Designing a minibinder against a DUF6916 protein

How can a small protein hold on to a surface that mixes greasy side chains, charges and exposed backbone? This site on the DUF6916 domain-containing protein of Methylocucumis oryzae offers all three, along several strands and a proline-rich loop. Covering nonpolar groups is generally favorable, but polar groups covered along with them need new partners to replace water.

The target sequence is: MRFYGIDIMLDTISADDLTPYINRPCRVTHVSGHQFELVIASIEQKPNLPKLPNQRAPFSVLLSGALEPAFVFGMMNLEVDTITLLTDVHIERILPPFGTDPNFAYYQIIFN

The starting binder, 63 residues long, is: MRYVQAYQIPKSGGYTDEDRRDYARRNAENFAEYLGVPAEITVEPVPSSNPKIAVWRATVEVN

Backbone model:
């Protein structure tokens, strides 16, 4: 099955589209086929950042997972309960945010 | 200490790569201002398989 293009929602997706999936387990799949079990830990709106006329308010998604297996960055698909939420998005590993458990790996997706 | 922010910027609107680089730098400058310490910012393009999105990685380095 195919959506309207493989990136139909990526340039119009909003924080509200992803908020229902916070704390849900998700499967992140690299284009090479490697899979990672992550959790959407939080979503942060980016107040006062400039917007291009793409009309989306900037936001970021924090993901967490086990220290092993882990990745540094890559283009990924993200699924929850076999539903593809994101296709072909860049996900980058970050330092553990302040106040979080440093025994997990953390990752960020930034939508501008 | 080194913070990495990979901005995913839609290609719509007829903007150039230079426009998107400047946009990513402004976002990184706002992030650095939030950190509240002097920071060195570099911005580089990252290959993206998604034809609708440009990825620009900002590295924000503080001592």

All structures and binding effects here come from computation rather than experiment.

The binder's first strand pairs with the target backbone, its helix faces the target loop, and its third strand lies across target H90 and E92. Each mutant is made from the reference, the best design so far, and compared with it. Residues belong to the binder unless marked as the target's.

What happens when P10→R, I53→V and R57→Q are made together? Result: predicted binding is greatly reduced. In the reference, P10 and I53 touch target D11, I53 also touches target L10, and R57 forms a salt bridge with target E92. Glutamine cannot supply that charge, and valine offers less nonpolar surface. The mutant has no reliable modelled placement, however, and no single edit can be blamed.

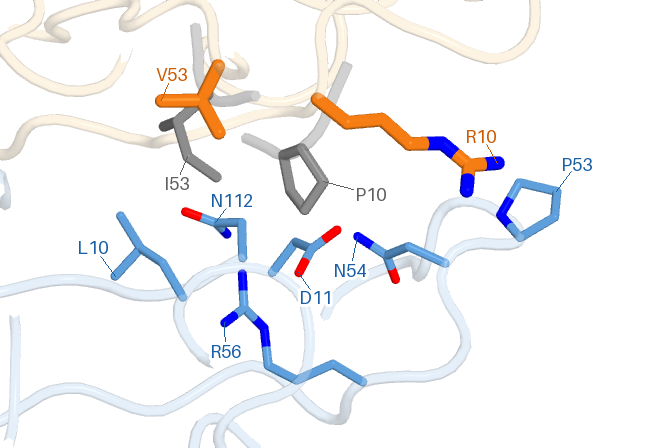
P10→R and I53→V overlaid on the reference pose near target L10, D11 and R56, with old side chains gray, new ones orange and target residues blue. Each close-up shows one of several predicted models, with close polar atoms joined by dashes; the discussion ignores those that don't recur across predictions.

How does the binder respond to Q5→F, Y7→R, Y23→S and K52→N? Result: the set is predicted to weaken binding sharply, leaving the complex uncertain. Strand residues Q5 and Y7 normally rest on target I110, while K52 only grazes target D11. On the helix, Y23 lies against target P50, K51, L52 and N112. Serine cannot cover that area, a plausible part of the loss.

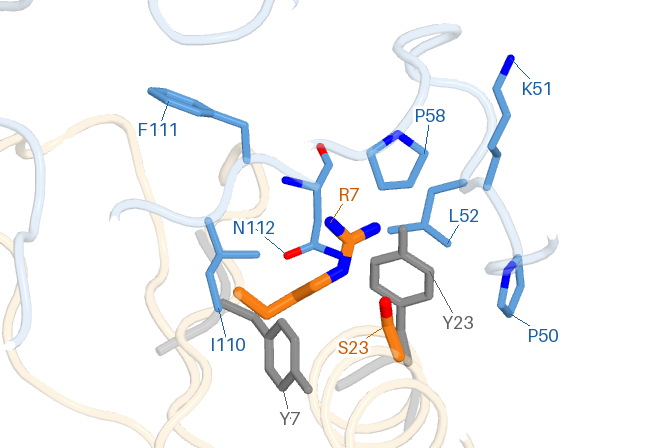
Y23→S and Y7→R overlaid on the reference pose beside target P50, L52, I110 and N112.

What about Q8→R alone? Result: predicted binding falls steeply, and no dependable pose emerges. Q8 sits at the heart of the strand pairing, its backbone hydrogen-bonding to target I110 and N112 while its side chain bonds to the backbone of target H90. Arginine is probably too long, or too costly to bury with its charge, for this spot.

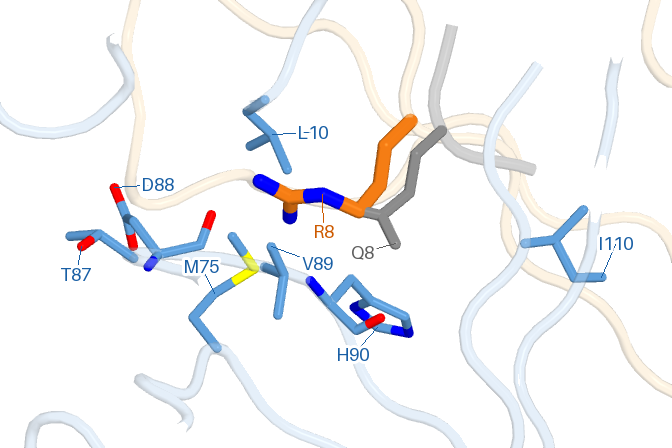
Q8→R overlaid on the reference pose near target V89, H90 and I110.

And Q5→F, Q8→L, P10→A and S48→E? Result: predicted binding is much reduced, with no trustworthy placement. Leucine cannot make the side-chain hydrogen bond of Q8, which may matter. But the edits also alter the residues touching target I110 and D11, and put a charge on loop position 48, which skims target M75.

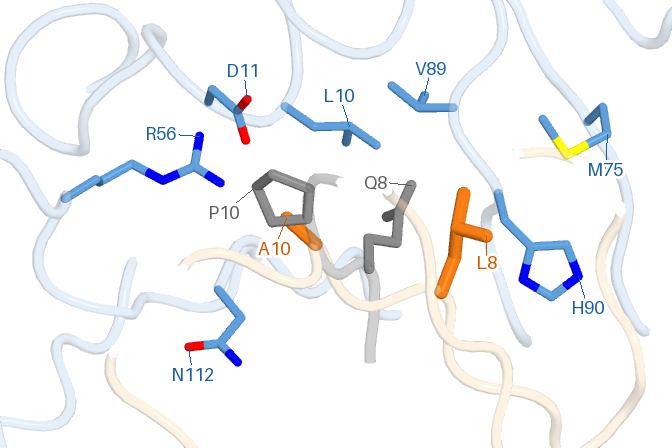
Q8→L and P10→A with target D11, V89, H90 and N112.

What does one extra carbon do in V55→I? Result: it is predicted to strengthen binding. On the third strand, valine touches target H90, whereas isoleucine also reaches target M75. It likely fills a nonpolar gap while keeping the branched shape that suits strands. Elsewhere, Y15 gains a hydrogen bond to the backbone of target P53, and S49 loses one to target D88. This mutant becomes the reference.

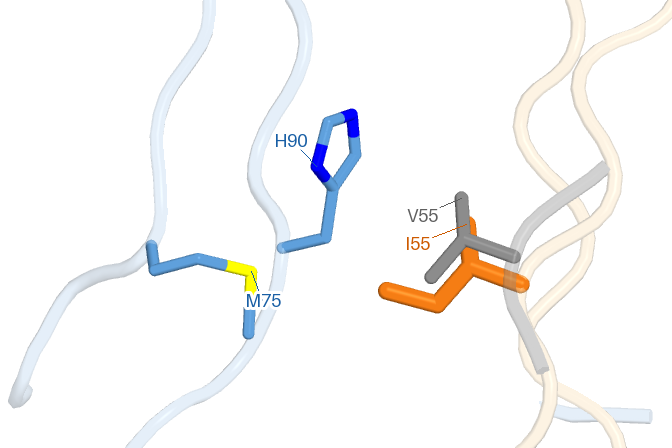
V55→I beside target M75 and H90.

What follows from P10→L? Result: predicted binding is reduced. Leucine keeps proline's contacts with target D11 and R56 and adds a backbone hydrogen bond to target Q55. On the helix, though, N27 loses its bond to target N112 and N30 leaves target L49. With these neighbors, the losses may outweigh the gains.

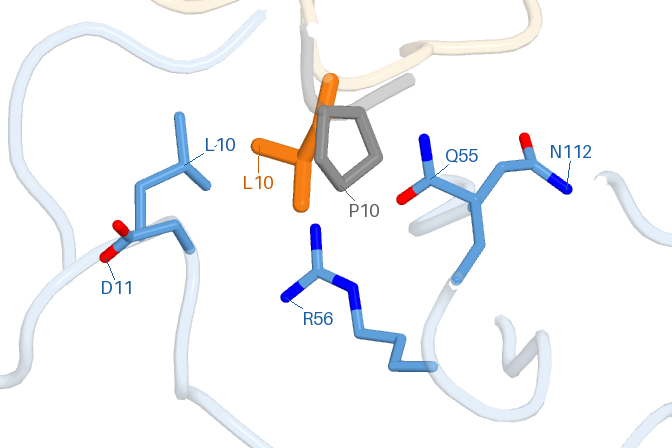
P10→L among target D11, Q55, R56 and N112.

How do Q5→F, N30→I and I55→Y fare? Result: they are predicted to weaken binding greatly. Yet F5 still touches target I110, I30 adds target P50 to its contact with target L49, and Y55 retains target M75 and H90 while bonding to the backbone of target D88. Although N50 slips off target L10, the contacts do not explain so large a drop.

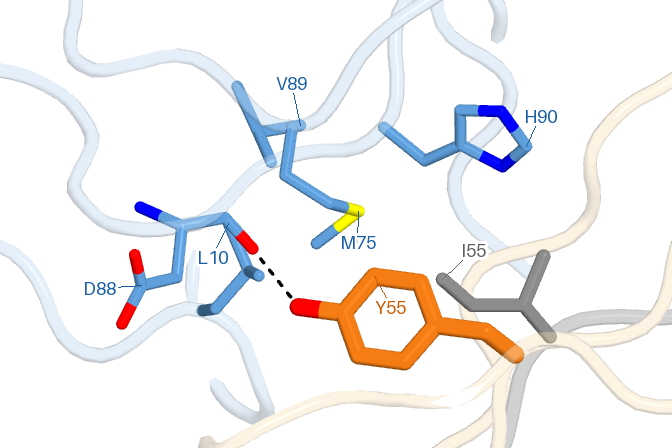
I55→Y near target M75, D88 and H90.

What of V4→K, Q5→N, Y23→Q and I55→V? Result: predicted binding is far weaker, and the pose is unresolved. Lysine might complement target E92, which V4 touches, while asparagine shortens the side chain facing target I110. The other edits remove the ring lying against target K51 and L52 and the isoleucine that reaches target M75. Lost nonpolar coverage is a reasonable suspect.

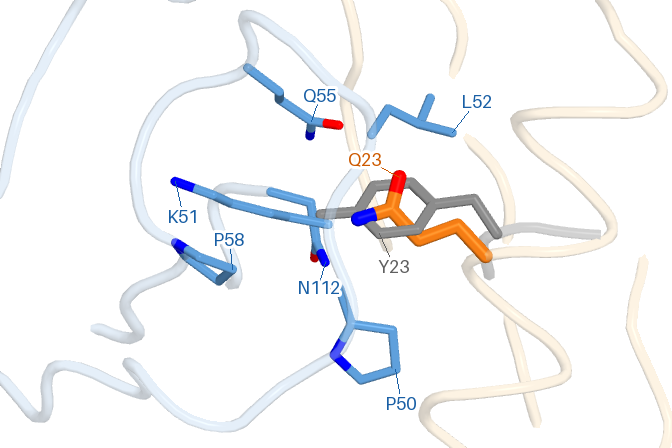
Y23→Q overlaid on the reference pose near target K51, L52 and N112.

What does N27→R do by itself? Result: it is predicted to weaken binding severely. N27 hydrogen-bonds from the helix to target N112, and the mutant gives no credible pose in which to look for a replacement. The longer side chain may not fit the interface as this reference arranges it.

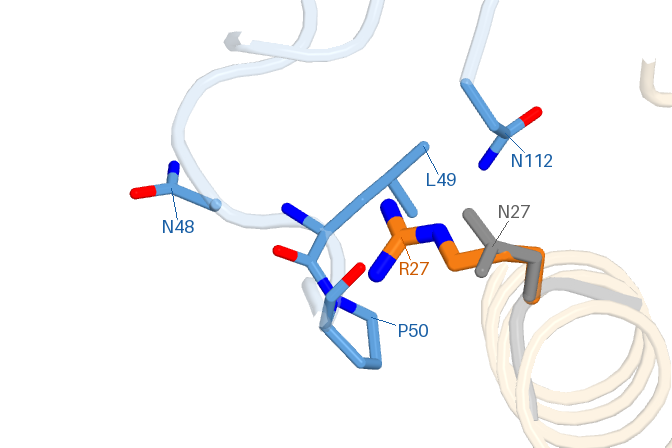
N27→R overlaid on the reference pose near target L49, P50 and N112.

Where do Q5→F, Q8→N, N50→D and K52→G lead? Result: predicted binding drops heavily, with the placement in doubt. Two edits change the pairing strand. The others make a binder loop more negative where N50 touches target L10 and K52 touches target M9 and D11. Repulsion from nearby target aspartates is possible, but these edits do not isolate it.

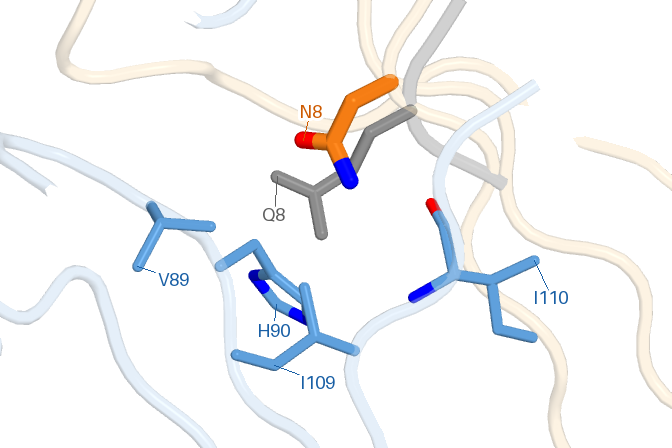
Q8→N overlaid on the reference pose beside target H90, I109 and I110.

What is the effect of T42→S? Result: predicted binding is essentially unchanged. Neither residue makes a lasting target contact from this position on the second strand, so the missing methyl group probably matters little. Y15 loses some contact with target P53, and the reference stays as it is.

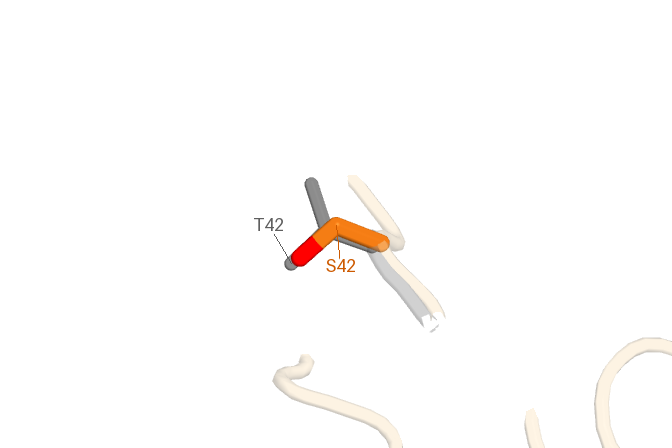
T42→S, with no target residue close enough to be drawn.

How about Q5→F, Y23→N, N27→H and N30→E? Result: predicted binding is reduced. F5 remains on target I110, N23 still touches target K51 and L52, H27 meets target L49, and E30 shifts from target L49 to P50. Positions 23 and 27 both give up their hydrogen bonds to target N112, suggesting that the helix benefits from a polar link there.

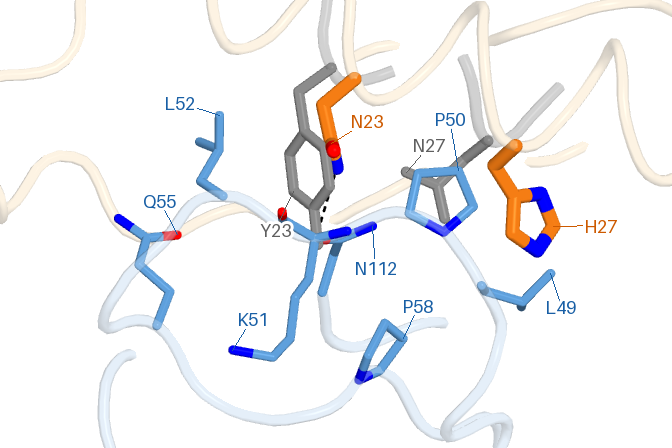
Y23→N and N27→H near target L49, K51, L52 and N112.

What happens when Q8→N, P10→L and N27→R are combined? Result: predicted binding is greatly improved. N8 preserves the strand pairing and the bond to the backbone of target H90, adds a side-chain bond to the backbone of target I110, and touches target F111. The backbone of L10 bonds to target Q55 and N112. R27 lies along target L49, P50 and P58 and bonds to the backbone of target N112.

On the same reference, P10→L and N27→R are each predicted to weaken binding alone, and Q8→N belongs to an earlier losing set. The edits therefore appear to depend on one another, perhaps by jointly reorganizing the hydrogen bonds around target N112. All three are carried into the new reference.

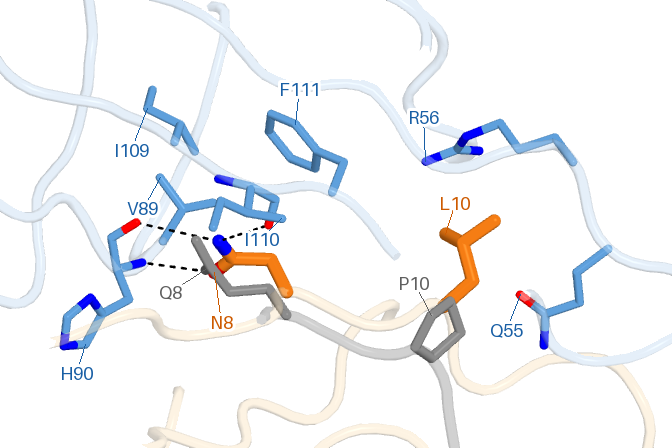
Q8→N and P10→L with target Q55, R56, H90, I110 and F111.

What do E18→D, D22→E and G36→D bring? Result: they are predicted to weaken binding. None of these helix and loop positions steadily touches the target, before or after. Still, S12 loses its hydrogen bond to target Q55 and Y23 loses one to the backbone of target N112, so the effect may be indirect.

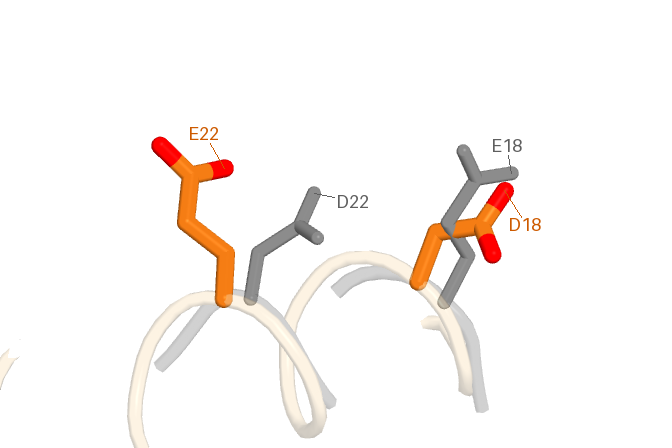
E18→D and D22→E, with no target residue within drawing range.

And Q5→L, E18→D, N30→E and G36→D? Result: predicted binding is improved. L5 offers target I110 a nonpolar partner in place of glutamine, and E30 rests on target P50, which N30 only brushes. D18 and D36 make no steady contact. Nearby, V4 and A6 settle against target E92, leaving target F73 and H90 respectively. The leucine is an appealing explanation, but it is not tested alone. All four edits enter the reference.

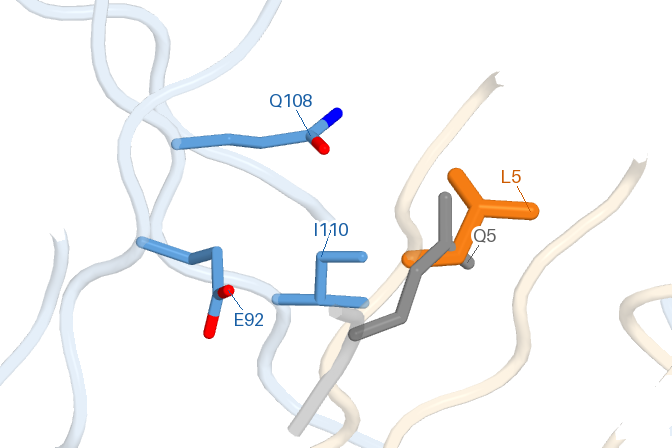
Q5→L near target E92, Q108 and I110.

What comes of A6→M, L10→Y, R26→W and V46→M? Result: predicted binding is sharply reduced, and no convincing pose remains. In the reference, A6 touches target E92, and binder L10 nestles among target L10, D11, Q55 and R56. R26 only grazes the target loop, as V46 does target H90. Every edit adds bulk, so crowding is plausible, though its location is unknown.

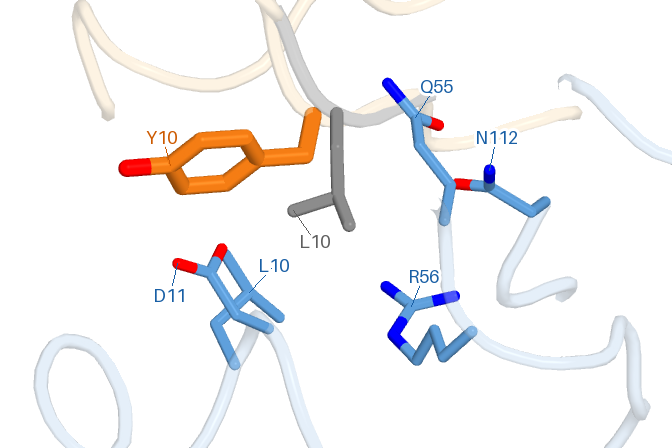
L10→Y overlaid on the reference pose among target L10, D11, Q55 and R56.

What happens with M1→R, at the tip of the first strand? Result: it is predicted to weaken binding substantially. Methionine lies against target L95, which arginine scarcely reaches, and contacts shift along the strand as far as position 10. A charged group is probably a poor partner for this leucine, and the tip may help seat the whole strand.

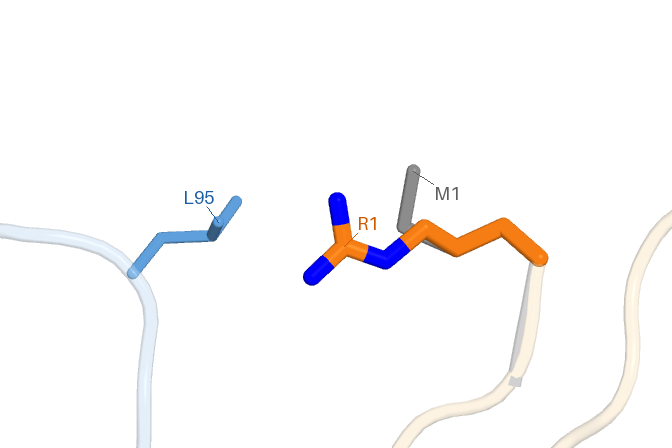
M1→R beside target L95, with the old binder overlaid on the new pose.

How does the interface take E30→R, N50→H and R57→F? Result: predicted binding is greatly reduced, without a reliable pose. The edits reverse the charge next to target P50, replace an asparagine that hydrogen-bonds to target D88, and remove the salt bridge to target E92. Leaving those target acids without their partners could explain the loss, though the edits cannot be separated.

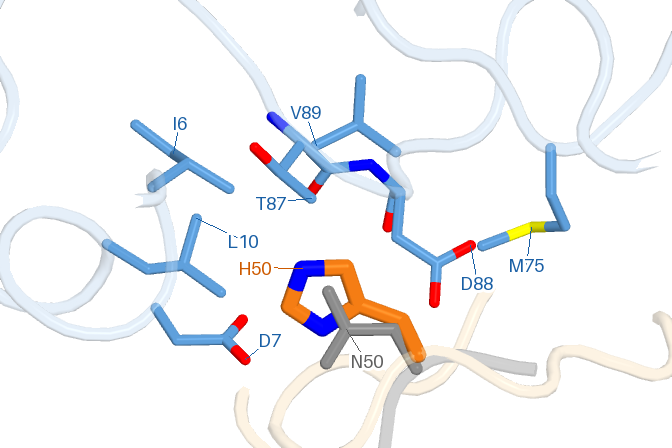
N50→H overlaid on the reference pose near target D7, L10 and D88.

The best design overall carries Q5→L, Q8→N, P10→L, E18→D, N27→R, N30→E, G36→D and V55→I. Its interface is modelled with confidence, and its predicted binding is greatly improved over the start.

Its sequence is: MRYVLAYNILKSGGYTDDDRRDYARRRAEEFAEYLDVPAEITVEPVPSSNPKIAIWRATVEVN

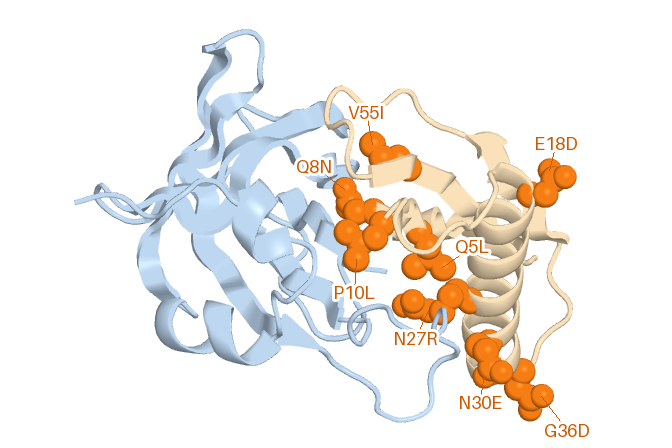
The final complex, with the target pale blue, the binder pale orange and side chains that differ from the start as orange spheres.

So what does this target want? The predictions favor a binder strand paired with target I110 and N112, with a compact amide at position 8 bonding to the target backbone. N8, L10 and R27 are favored as a set. Nonpolar partners are favored in M1 for target L95 and I55 for target M75 and H90, and less certainly in L5 for target I110. The best design also keeps Y23 across the target loop, S49 and N50 on target D88, and R57 paired with target E92, although the evidence for Y23, N50 and R57 comes only from combined edits, and S49 is never varied.

The predictions disfavor arginine at positions 1 and 8, and leucine at 10 or arginine at 27 introduced alone. More tentatively, they argue against removing the ring at 23 or the charge at 57, and against larger side chains at 6, 10 and 55 than the best design carries. Phenylalanine at 5 appears only in losing mutants, but never by itself, and at this site an edit's predicted effect can depend heavily on its neighbors.